A binder for this site on a SUEL-type lectin domain-containing protein, from a percomorph fish, has to grip exposed strands that mix greasy, polar and charged groups. The chemical problem is to give each a suitable partner in place of the water it loses. All structures here are computed, and every effect on binding comes from calculation, not experiment.

Target sequence: MVCPSPPESGVIHLLSVLYGRADTTTCGENKPRQQLSNTECSQDGSLDKLLQRCEGRKVCEVNAAFFRTSDPCVGIYKYVDTHYVCIPAVHTVTCEDSVADLQCDFGPVISVIGAFYGRSDPTTCSFQRPSSQLQKTDCLRPSSEVSARCDGKHSCSIKASNSVFKDPCYGTYKYLEVSYSCVCK

Starting minibinder, 71 residues: MKRARLELKPGPGGPIAQIADLLVADPKAFVRRYKARLAELKAEFPEYPEMTFRLIDEDTGEELEGEEEEQ

Predicted structure:
């Protein structure tokens, strides 16, 4: 899933997720009919799991292994079907030890879409950093701290630091990624 | 509405501290309000360095009213 800056704008908003099978044809090429026959196969909680990982990000990639917990339908060839849109939002990235500033003017209040602390790529917040601090890119973690502090306020400031967010990866230079909208009360 | 990128940094030669991607209806009004907001942040965090910012049009790459240059 990708909501890049130009030419597309916005952040990921998930509509639905299927991990299972809802028809006999999707990803069915060269599969035995028995593996395609159950079209009422779905895993509960797949949307909630993907929301925690991807809602409000610009880029989010997952594979089928991300969803696996227990087999909802033994012997059925399963696929992932994700429906999302890119929605308008303020998307911010704040480098470690700087202050993340969220604000709405004139009536609307902050509604946090998603907030993540850690690192998911080697180039964000990389200026003058040793490469050893940029190599670990699998430690961007969701956090409820921004929503808990900022939802319903006109403005909100949070330091992007381990003192506010638990350190998800020692020795890595981190950042806080926040997406929010300004909504009417 | 303009698609804009806000770049915030401590002083002219400092590293970028924050980047924001947002929609701006009125760039001049936004710049005025954001200057006031930075003053509030400095008051709340006295040790936080003085910040400068640039507002960049995402579609053209041109700087919108982010510089306080006068003639």
């Amino acid at each position: 899933m990708v909501c890049p800056s130009p030419p597309e704008s916005g952040v990921i908003h998930l509509l639905s997720v299927l991990y299972g099978r809802a028809d006999t044809t999707t990803c069915g090429e060269n599969k035995p009919r028995q593996q395609l026959s159950n079209t009422e196969c779905s895993q509960d909680g797949s949307l909630d799991k993907l929301l925690q990982r991807c809602e409000g990000r610009k880029v989010c990639e997952v594979n089928a292994a991300f969803f696996r917990t227990s087999d909802p339908c033994v012997g059925i060839y399963k696929y992932v079907d994700t429906h999302y849109v890119c929605i308008p939002a303020v998307h911010t990235v704040t480098c470690e030890d700087s202050v993340a500033d969220l604000q709405c003017d004139f009536g609307p209040v902050i509604s946090v879409i998603g907030a993540f602390y850690g690192r998911s790529d080697p180039t964000t917040c990389s200026f003058q950093r040793p490469s050893s601090q940029l190599q670990k890119t699998d430690c961007l973690r969701p956090s409820s701290e921004v929503s808990a502090r900022c939802d319903g306020k006109h403005s909100c400031s949070i330091k992007a630091s381990n003192s506010v967010f638990k350190d998800p990866c020692y020795g890595t230079y981190k950042y806080l990624e926040v997406s929010y909208s300004c909504v009417c009360k | 509405m303009k698609r804009a990128r806000l770049e915030l940094k401590p002083g002219p030669g400092g590293p970028i501290a924050q980047i924001a991607d947002l929609l701006v209806a009125d760039p001049k009004a936004f710049v005025r309000r954001y200057k006031a907001r930075l003053a509030e942040l400095k008051a709340e965090f006295p040790e936080y360095p003085e910040m400068t910012f640039r507002l960049i049009d995402e579609d053209t790459g041109e700087e919108l009213e982010g510089e306080e240059e006068e003639q």

The binder lays its second strand, residues 17 to 22, alongside target residues 90 to 95, while its first helix and the following loop cover the area around target Val99 and Asp101. Residues belong to the binder unless marked as the target's. Each mutant is made from, and compared with, the running best, which begins as the starting design.

## Mutant 1

Q: Helix residue Arg37 forms a salt bridge with target Asp101 and a hydrogen bond with target Ser157. Loop residue Tyr48 lies against target Ser98 and Val99, hydrogen-bonding to the latter's backbone. What does Arg37Ser + Tyr48Trp do?

A: Predicted affinity falls sharply, and no reliable complex emerges. Serine cannot keep the salt bridge and tryptophan may crowd the loop, but either edit could be responsible.

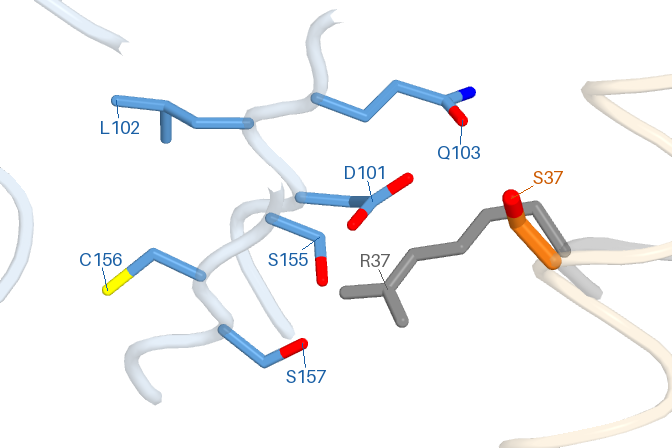
Arg37Ser overlaid on the earlier pose near target Asp101 and Ser157, with the old side chain gray, the new one orange and target residues blue. Dashes in these pictures mark polar contacts in a single prediction; the text follows the consensus of the predictions, so the two can differ.

## Mutant 2

Q: Glu58, in a loop, only grazes target Pro6. How does Glu58Ala fare?

A: Predicted binding is essentially unchanged. Alanine brushes target Pro6 and Pro7, so this peripheral side chain probably contributes little.

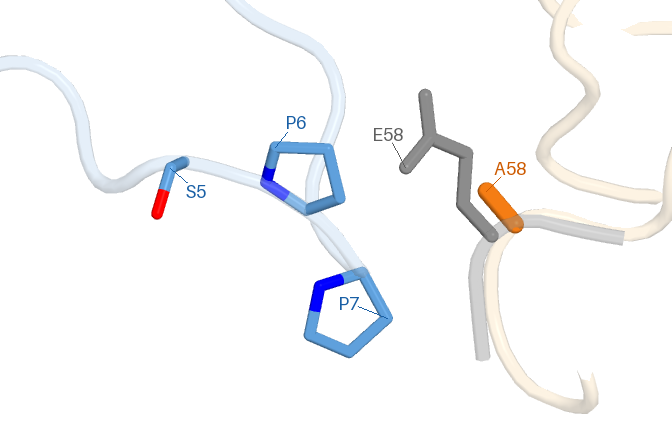
Glu58Ala beside target Pro6 and Pro7.

## Mutant 3

Q: Leu22 ends the pairing strand and rests on target Val90. What follows from Leu22Val?

A: The edit is expected to hurt. Valine hardly reaches target Val90, suggesting that this hydrophobic contact needs leucine's length.

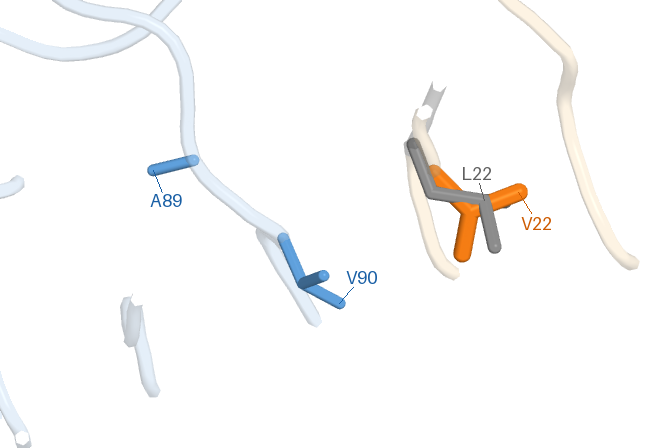
Leu22Val near target Ala89 and Val90.

## Mutant 4

Q: In the strand, Ile19 pairs backbone to backbone with target Val93, and Asp21 with target His91 while leaning on target Lys58. What about Ile19Lys + Asp21Glu?

A: The mutant performs about the same in silico. Both backbone bonds persist, Lys19 packs against target Val93, and Glu21 forms a salt bridge with target Lys58. Exposed charge pairs often gain little, since water already satisfies them.

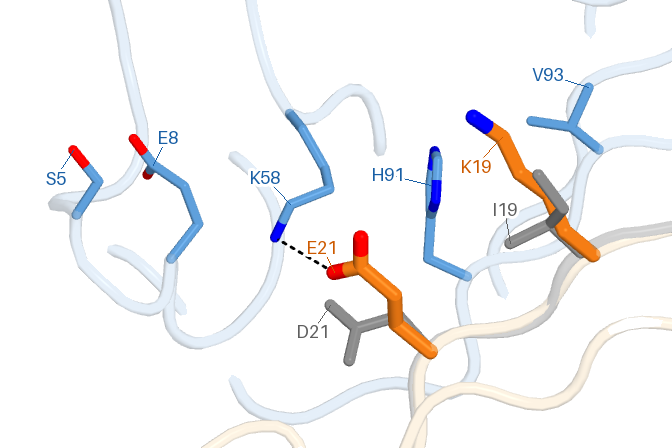
Ile19Lys + Asp21Glu with target Lys58, His91 and Val93.

## Mutant 5

Q: Ala17 begins the strand, sharing a backbone hydrogen bond with target Cys95. What happens with Ala17Arg?

A: Predicted binding is greatly reduced, with no dependable pose. A long, charged side chain probably does not fit where the backbones meet so closely.

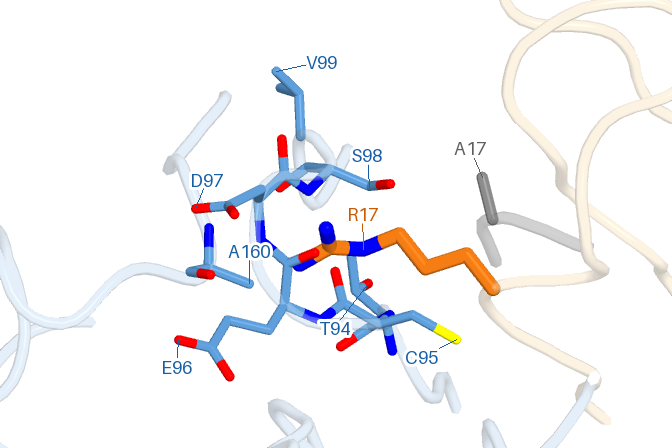
Ala17Arg overlaid on the earlier pose near target Cys95, Asp97 and Val99.

## Mutant 6

Q: Ile16, in the loop just before the strand, makes only glancing contact with target Cys95. How does Ile16Tyr compare?

A: It underperforms badly in silico, and its placement becomes uncertain. The contacts do not explain this; isoleucine may support the binder's own fold.

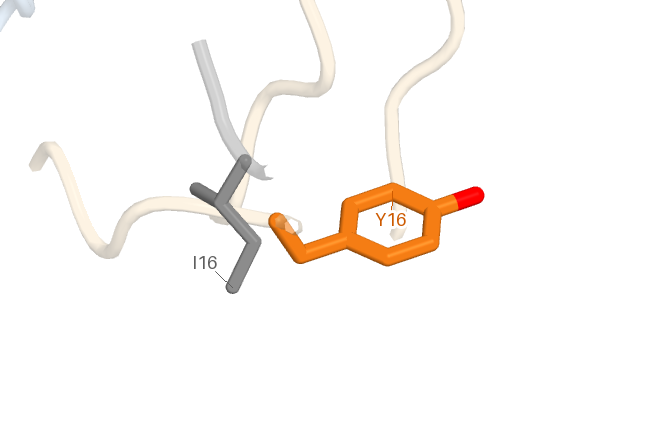
Ile16Tyr overlaid on the earlier pose, with no target residue close enough to draw.

## Mutant 7

Q: On the strand, Gln18 packs against and hydrogen-bonds to target Thr94, while Ala20 sits on target Thr92. What does Gln18Leu + Ala20Leu bring?

A: A steep fall in predicted affinity, without a credible complex. Leucine cannot replace glutamine's hydrogen bond and may overfill alanine's space, though the pair cannot separate these explanations.

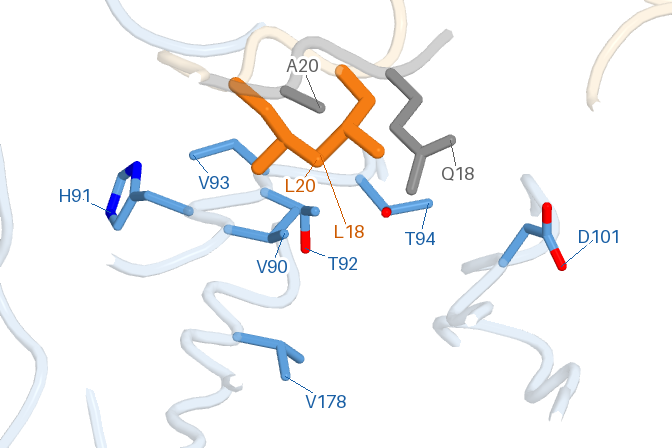
Gln18Leu + Ala20Leu overlaid on the earlier pose by target Thr92 and Thr94.

## Mutant 8

Q: Ile19 meets target Val93 through its backbone, midway along the strand. What is the effect of Ile19Asp?

A: It is expected to hurt severely, and no trustworthy pose remains. Lysine was tolerated here in mutant 4, so charge as such is an unlikely cause. Aspartate is a poor strand former and lacks the hydrocarbon stretch that isoleucine and lysine share.

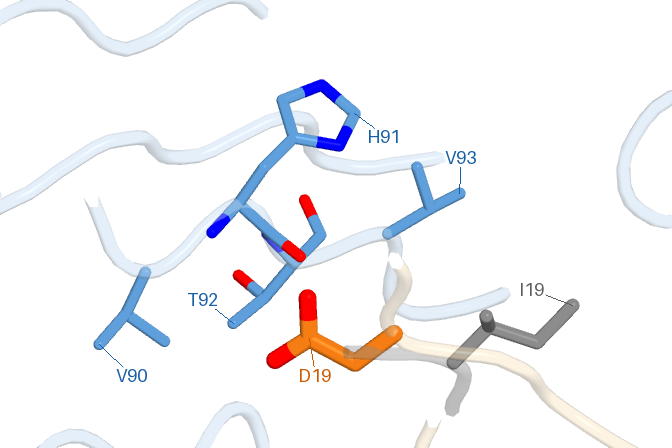
Ile19Asp overlaid on the earlier pose near target Thr92 and Val93.

## Mutant 9

Q: Arg3, on the first strand, lies against target Pro7 and hydrogen-bonds to its backbone. Helix residue Tyr34 skims target Asp101 and Gln103. How does Arg3Glu + Tyr34Phe do?

A: Predicted binding is reduced. Glu3 only brushes target residues 6 to 9, while Phe34 keeps the same light contacts. Losing the hydrogen bond and placing an acid near target Glu8 could explain it, although the missing tyrosine hydroxyl may also count.

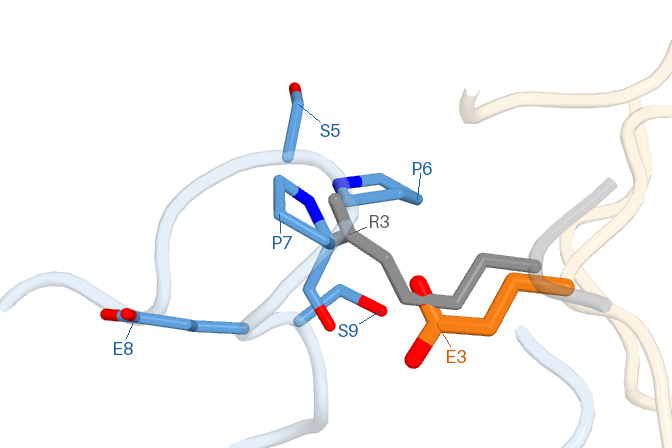
Arg3Glu beside target Pro6, Pro7 and Glu8.

## Mutant 10

Q: Loop residue Pro15 rests against target Phe127, and Ile19 pairs with target Val93. What comes of Pro15Ile + Ile19Tyr?

A: Predicted affinity plunges, and the binder cannot be placed reliably. Removing proline may loosen the loop, or the ring at 19 may disturb the strand; neither is tested alone.

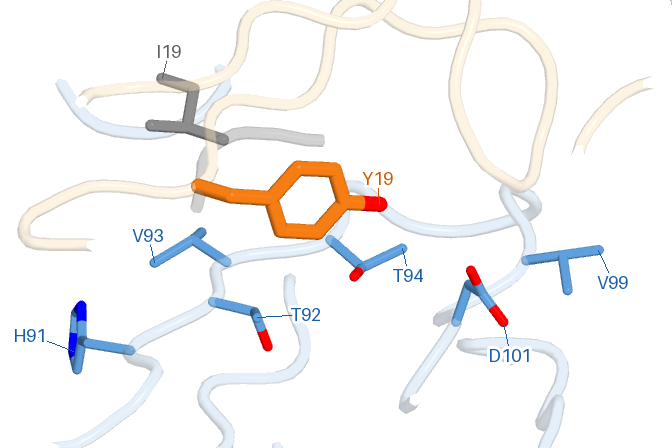
Ile19Tyr overlaid on the earlier pose near target Thr92, Val93 and Thr94.

## Mutant 11

Q: Asp21 touches target Lys58 and pairs with target His91, while Tyr34 lightly meets target Asp101 and Gln103. What does Asp21Val + Tyr34Asn do?

A: The pair underperforms by a wide margin in silico, giving no convincing complex. Valine usually suits strands, so losing an aromatic ring that may brace the helix is a plausible cause, but this is not isolated.

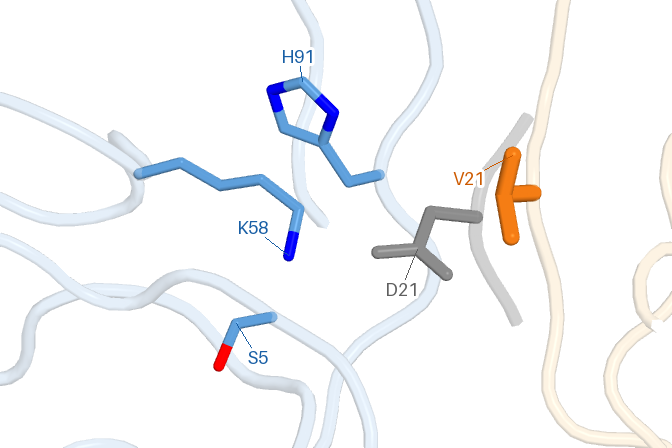
Asp21Val with target Lys58 and His91.

## Mutant 12

Q: Helix residue Arg33 forms a salt bridge with target Asp105, and loop residue Phe45 covers target Val99 and Ser157. What about Arg33Leu + Phe45Tyr?

A: Predicted binding is much reduced, and the pose is left in doubt. Leucine gives up the charge pair and tyrosine may bury a hydroxyl without a partner. Either could be costly.

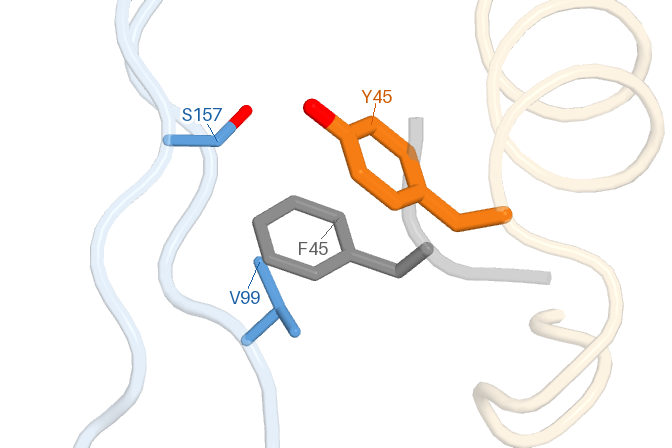
Phe45Tyr overlaid on the earlier pose by target Val99 and Ser157.

## Mutant 13

Q: Asp21 places an acid against target Lys58, beside its backbone bond to target His91. How does Asp21His fare?

A: Predicted affinity holds about level. Histidine keeps both contacts, so the negative charge appears dispensable.

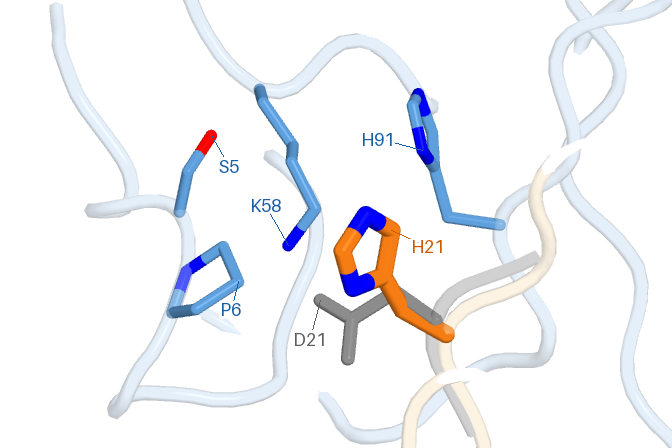
Asp21His with target Lys58 and His91.

## Mutant 14

Q: Leu22 makes a hydrophobic contact with target Val90. What happens with Leu22Glu?

A: Predicted affinity falls. Glutamate scarcely meets target Val90, probably preferring water. Together with mutant 3, this suggests that both reach and nonpolar character matter.

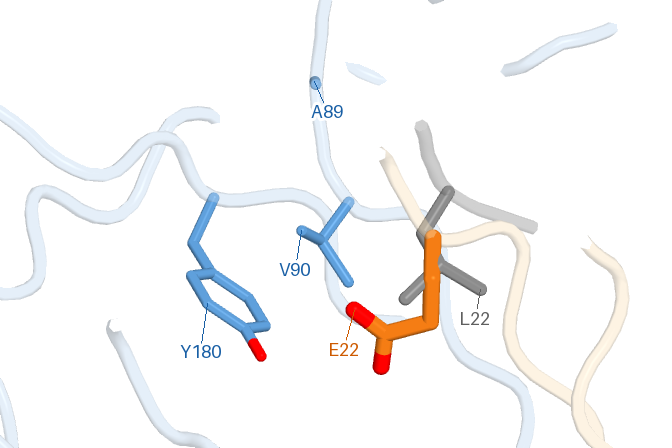
Leu22Glu near target Val90 and Tyr180.

## Mutant 15

Q: Tyr48 covers target Ser98 and Val99 and hydrogen-bonds to the latter's backbone. What does Tyr48Ser change?

A: Predicted binding stays roughly the same, although serine retains only a faint touch on target Val99. Tyrosine's contacts may barely repay the cost of taking its hydroxyl out of water.

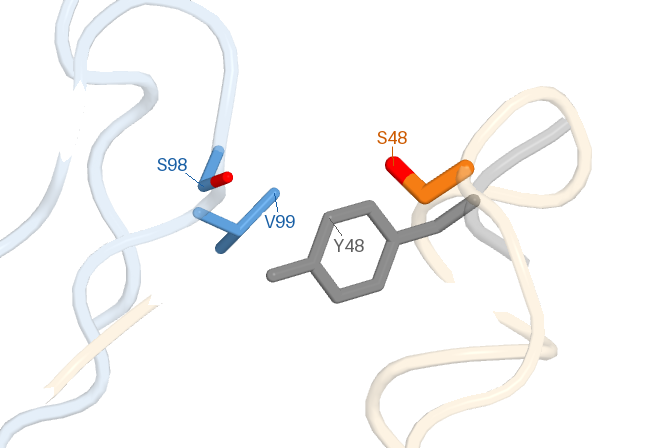
Tyr48Ser beside target Ser98 and Val99.

## Mutant 16

Q: Gln18 hydrogen-bonds to target Thr94, whereas loop residue Asp59 has no lasting target contact. What follows from Gln18Arg + Asp59Glu?

A: The mutant underperforms in silico. Arg18 still lies on target Thr94 but hydrogen-bonds instead to target Thr92 and the backbone of target Asp101; Glu59 stays clear. Arg3 and Ile19 gain hydrogen bonds, while Tyr48 loses its bond to target Val99. Arginine may shift the fit unfavorably, though Glu59 cannot be excluded.

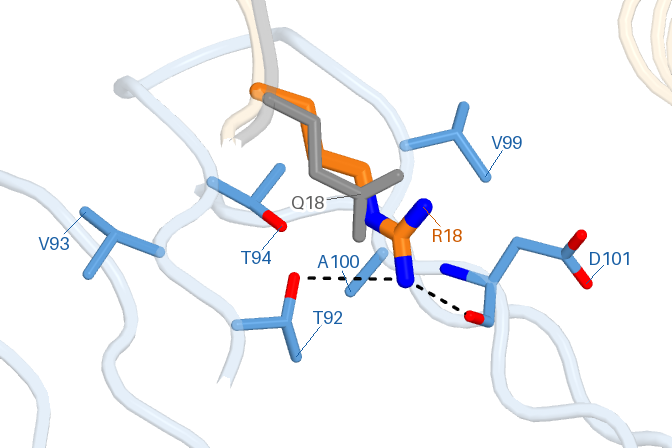
Gln18Arg among target Thr92, Thr94 and Asp101.

## Mutant 17

Q: Loop residue Pro10 has no steady partner on the target, and Asp21 contacts target Lys58 and His91. How does Pro10Asp + Asp21Leu compare?

A: Predicted binding is improved, and both edits carry forward into the new running best. Asp10 hydrogen-bonds to target Ser98, and Leu21 keeps the old contacts. New hydrogen bonds link Gln18 to the backbone of target Asp101, Tyr34 to that same residue, and Glu44 to target Ser157. Arg37 loses its bond to target Ser157, and Tyr48 its bond to target Val99. The added loop contact or leucine's greater strand preference may settle the interface, but neither can take sole credit.

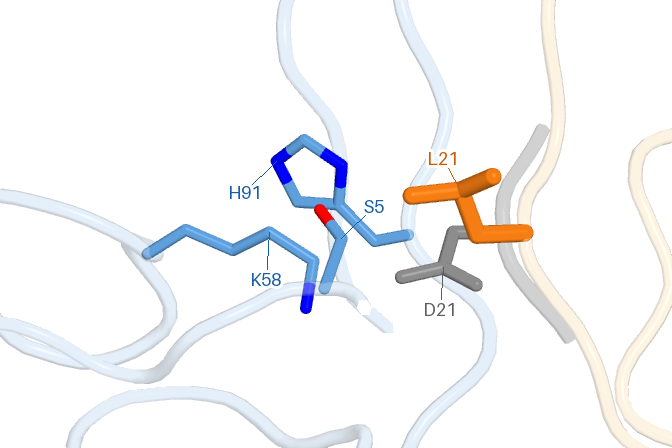
Asp21Leu with target Lys58 and His91.

## Mutant 18

Q: In the running best, Tyr48 hydrogen-bonds to the backbone of target Asp97 and lies against target Ser98, Val99 and Lys159. What does Tyr48Phe do?

A: Predicted affinity rises, and this edit joins the running best. Phe48 packs only against target Val99, and Phe45 loses a contact with target Lys159. As mutant 15 suggested, the hydroxyl seems expendable; phenylalanine may keep the useful hydrophobic cover without the cost of burying a polar group.

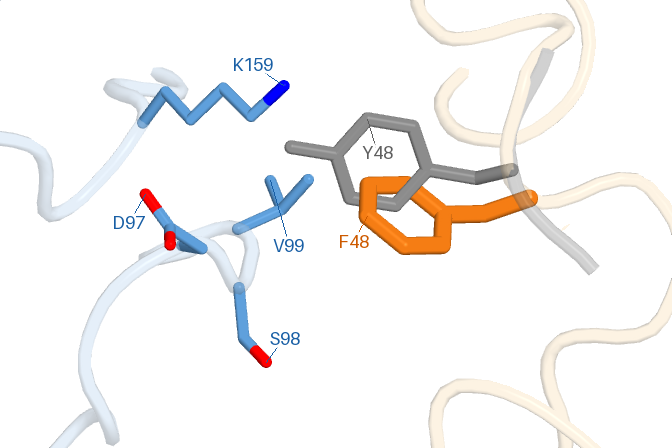
Tyr48Phe near target Asp97, Ser98, Val99 and Lys159.

## What the target wants

The best design overall carries Pro10Asp + Asp21Leu + Tyr48Phe. It far outperforms the start in silico, and its interface is modelled with confidence.

Final sequence: MKRARLELKDGPGGPIAQIALLLVADPKAFVRRYKARLAELKAEFPEFPEMTFRLIDEDTGEELEGEEEEQ

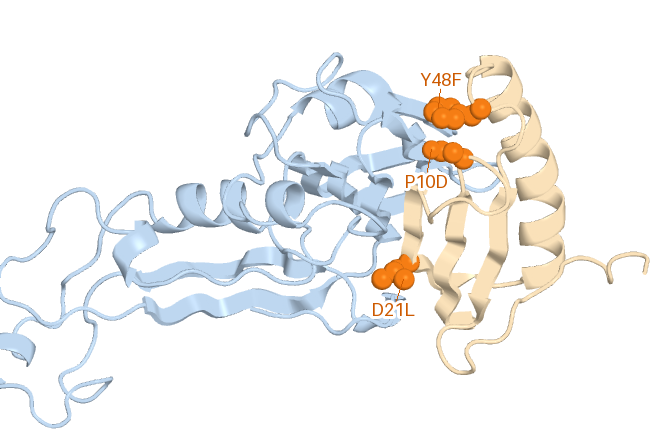
The whole final complex, with the target pale blue, the binder pale orange and side chains that differ from the start as orange spheres.

The predictions favor an intact strand, with binder positions 17, 19 and 21 pairing to the backbone of target Cys95, Val93 and His91. They favor small alanine at 17, a side chain with a hydrocarbon stretch at 19, and leucine at 22 to reach target Val90. Position 21 accepts several side chains and needs no acid. Evidence from paired edits supports keeping polar Gln18 and small Ala20 against the target's threonines.

Around the strand, the favored model covers target Val99 with nonpolar Phe45, Phe48 and Met51, and sets Pro15 on target Phe127. Arg33, Arg37 and Glu47 pair with target Asp105, Asp101 and Lys159, while Asp10, Tyr34 and Glu44 supply hydrogen bonds. Of these, only position 48 was edited alone.

The predictions most clearly argue against tyrosine at 16, arginine at 17, aspartate at 19, and valine or glutamate at 22. More tentatively, they discourage removing Arg3, Arg33, Arg37 or the ring at 34.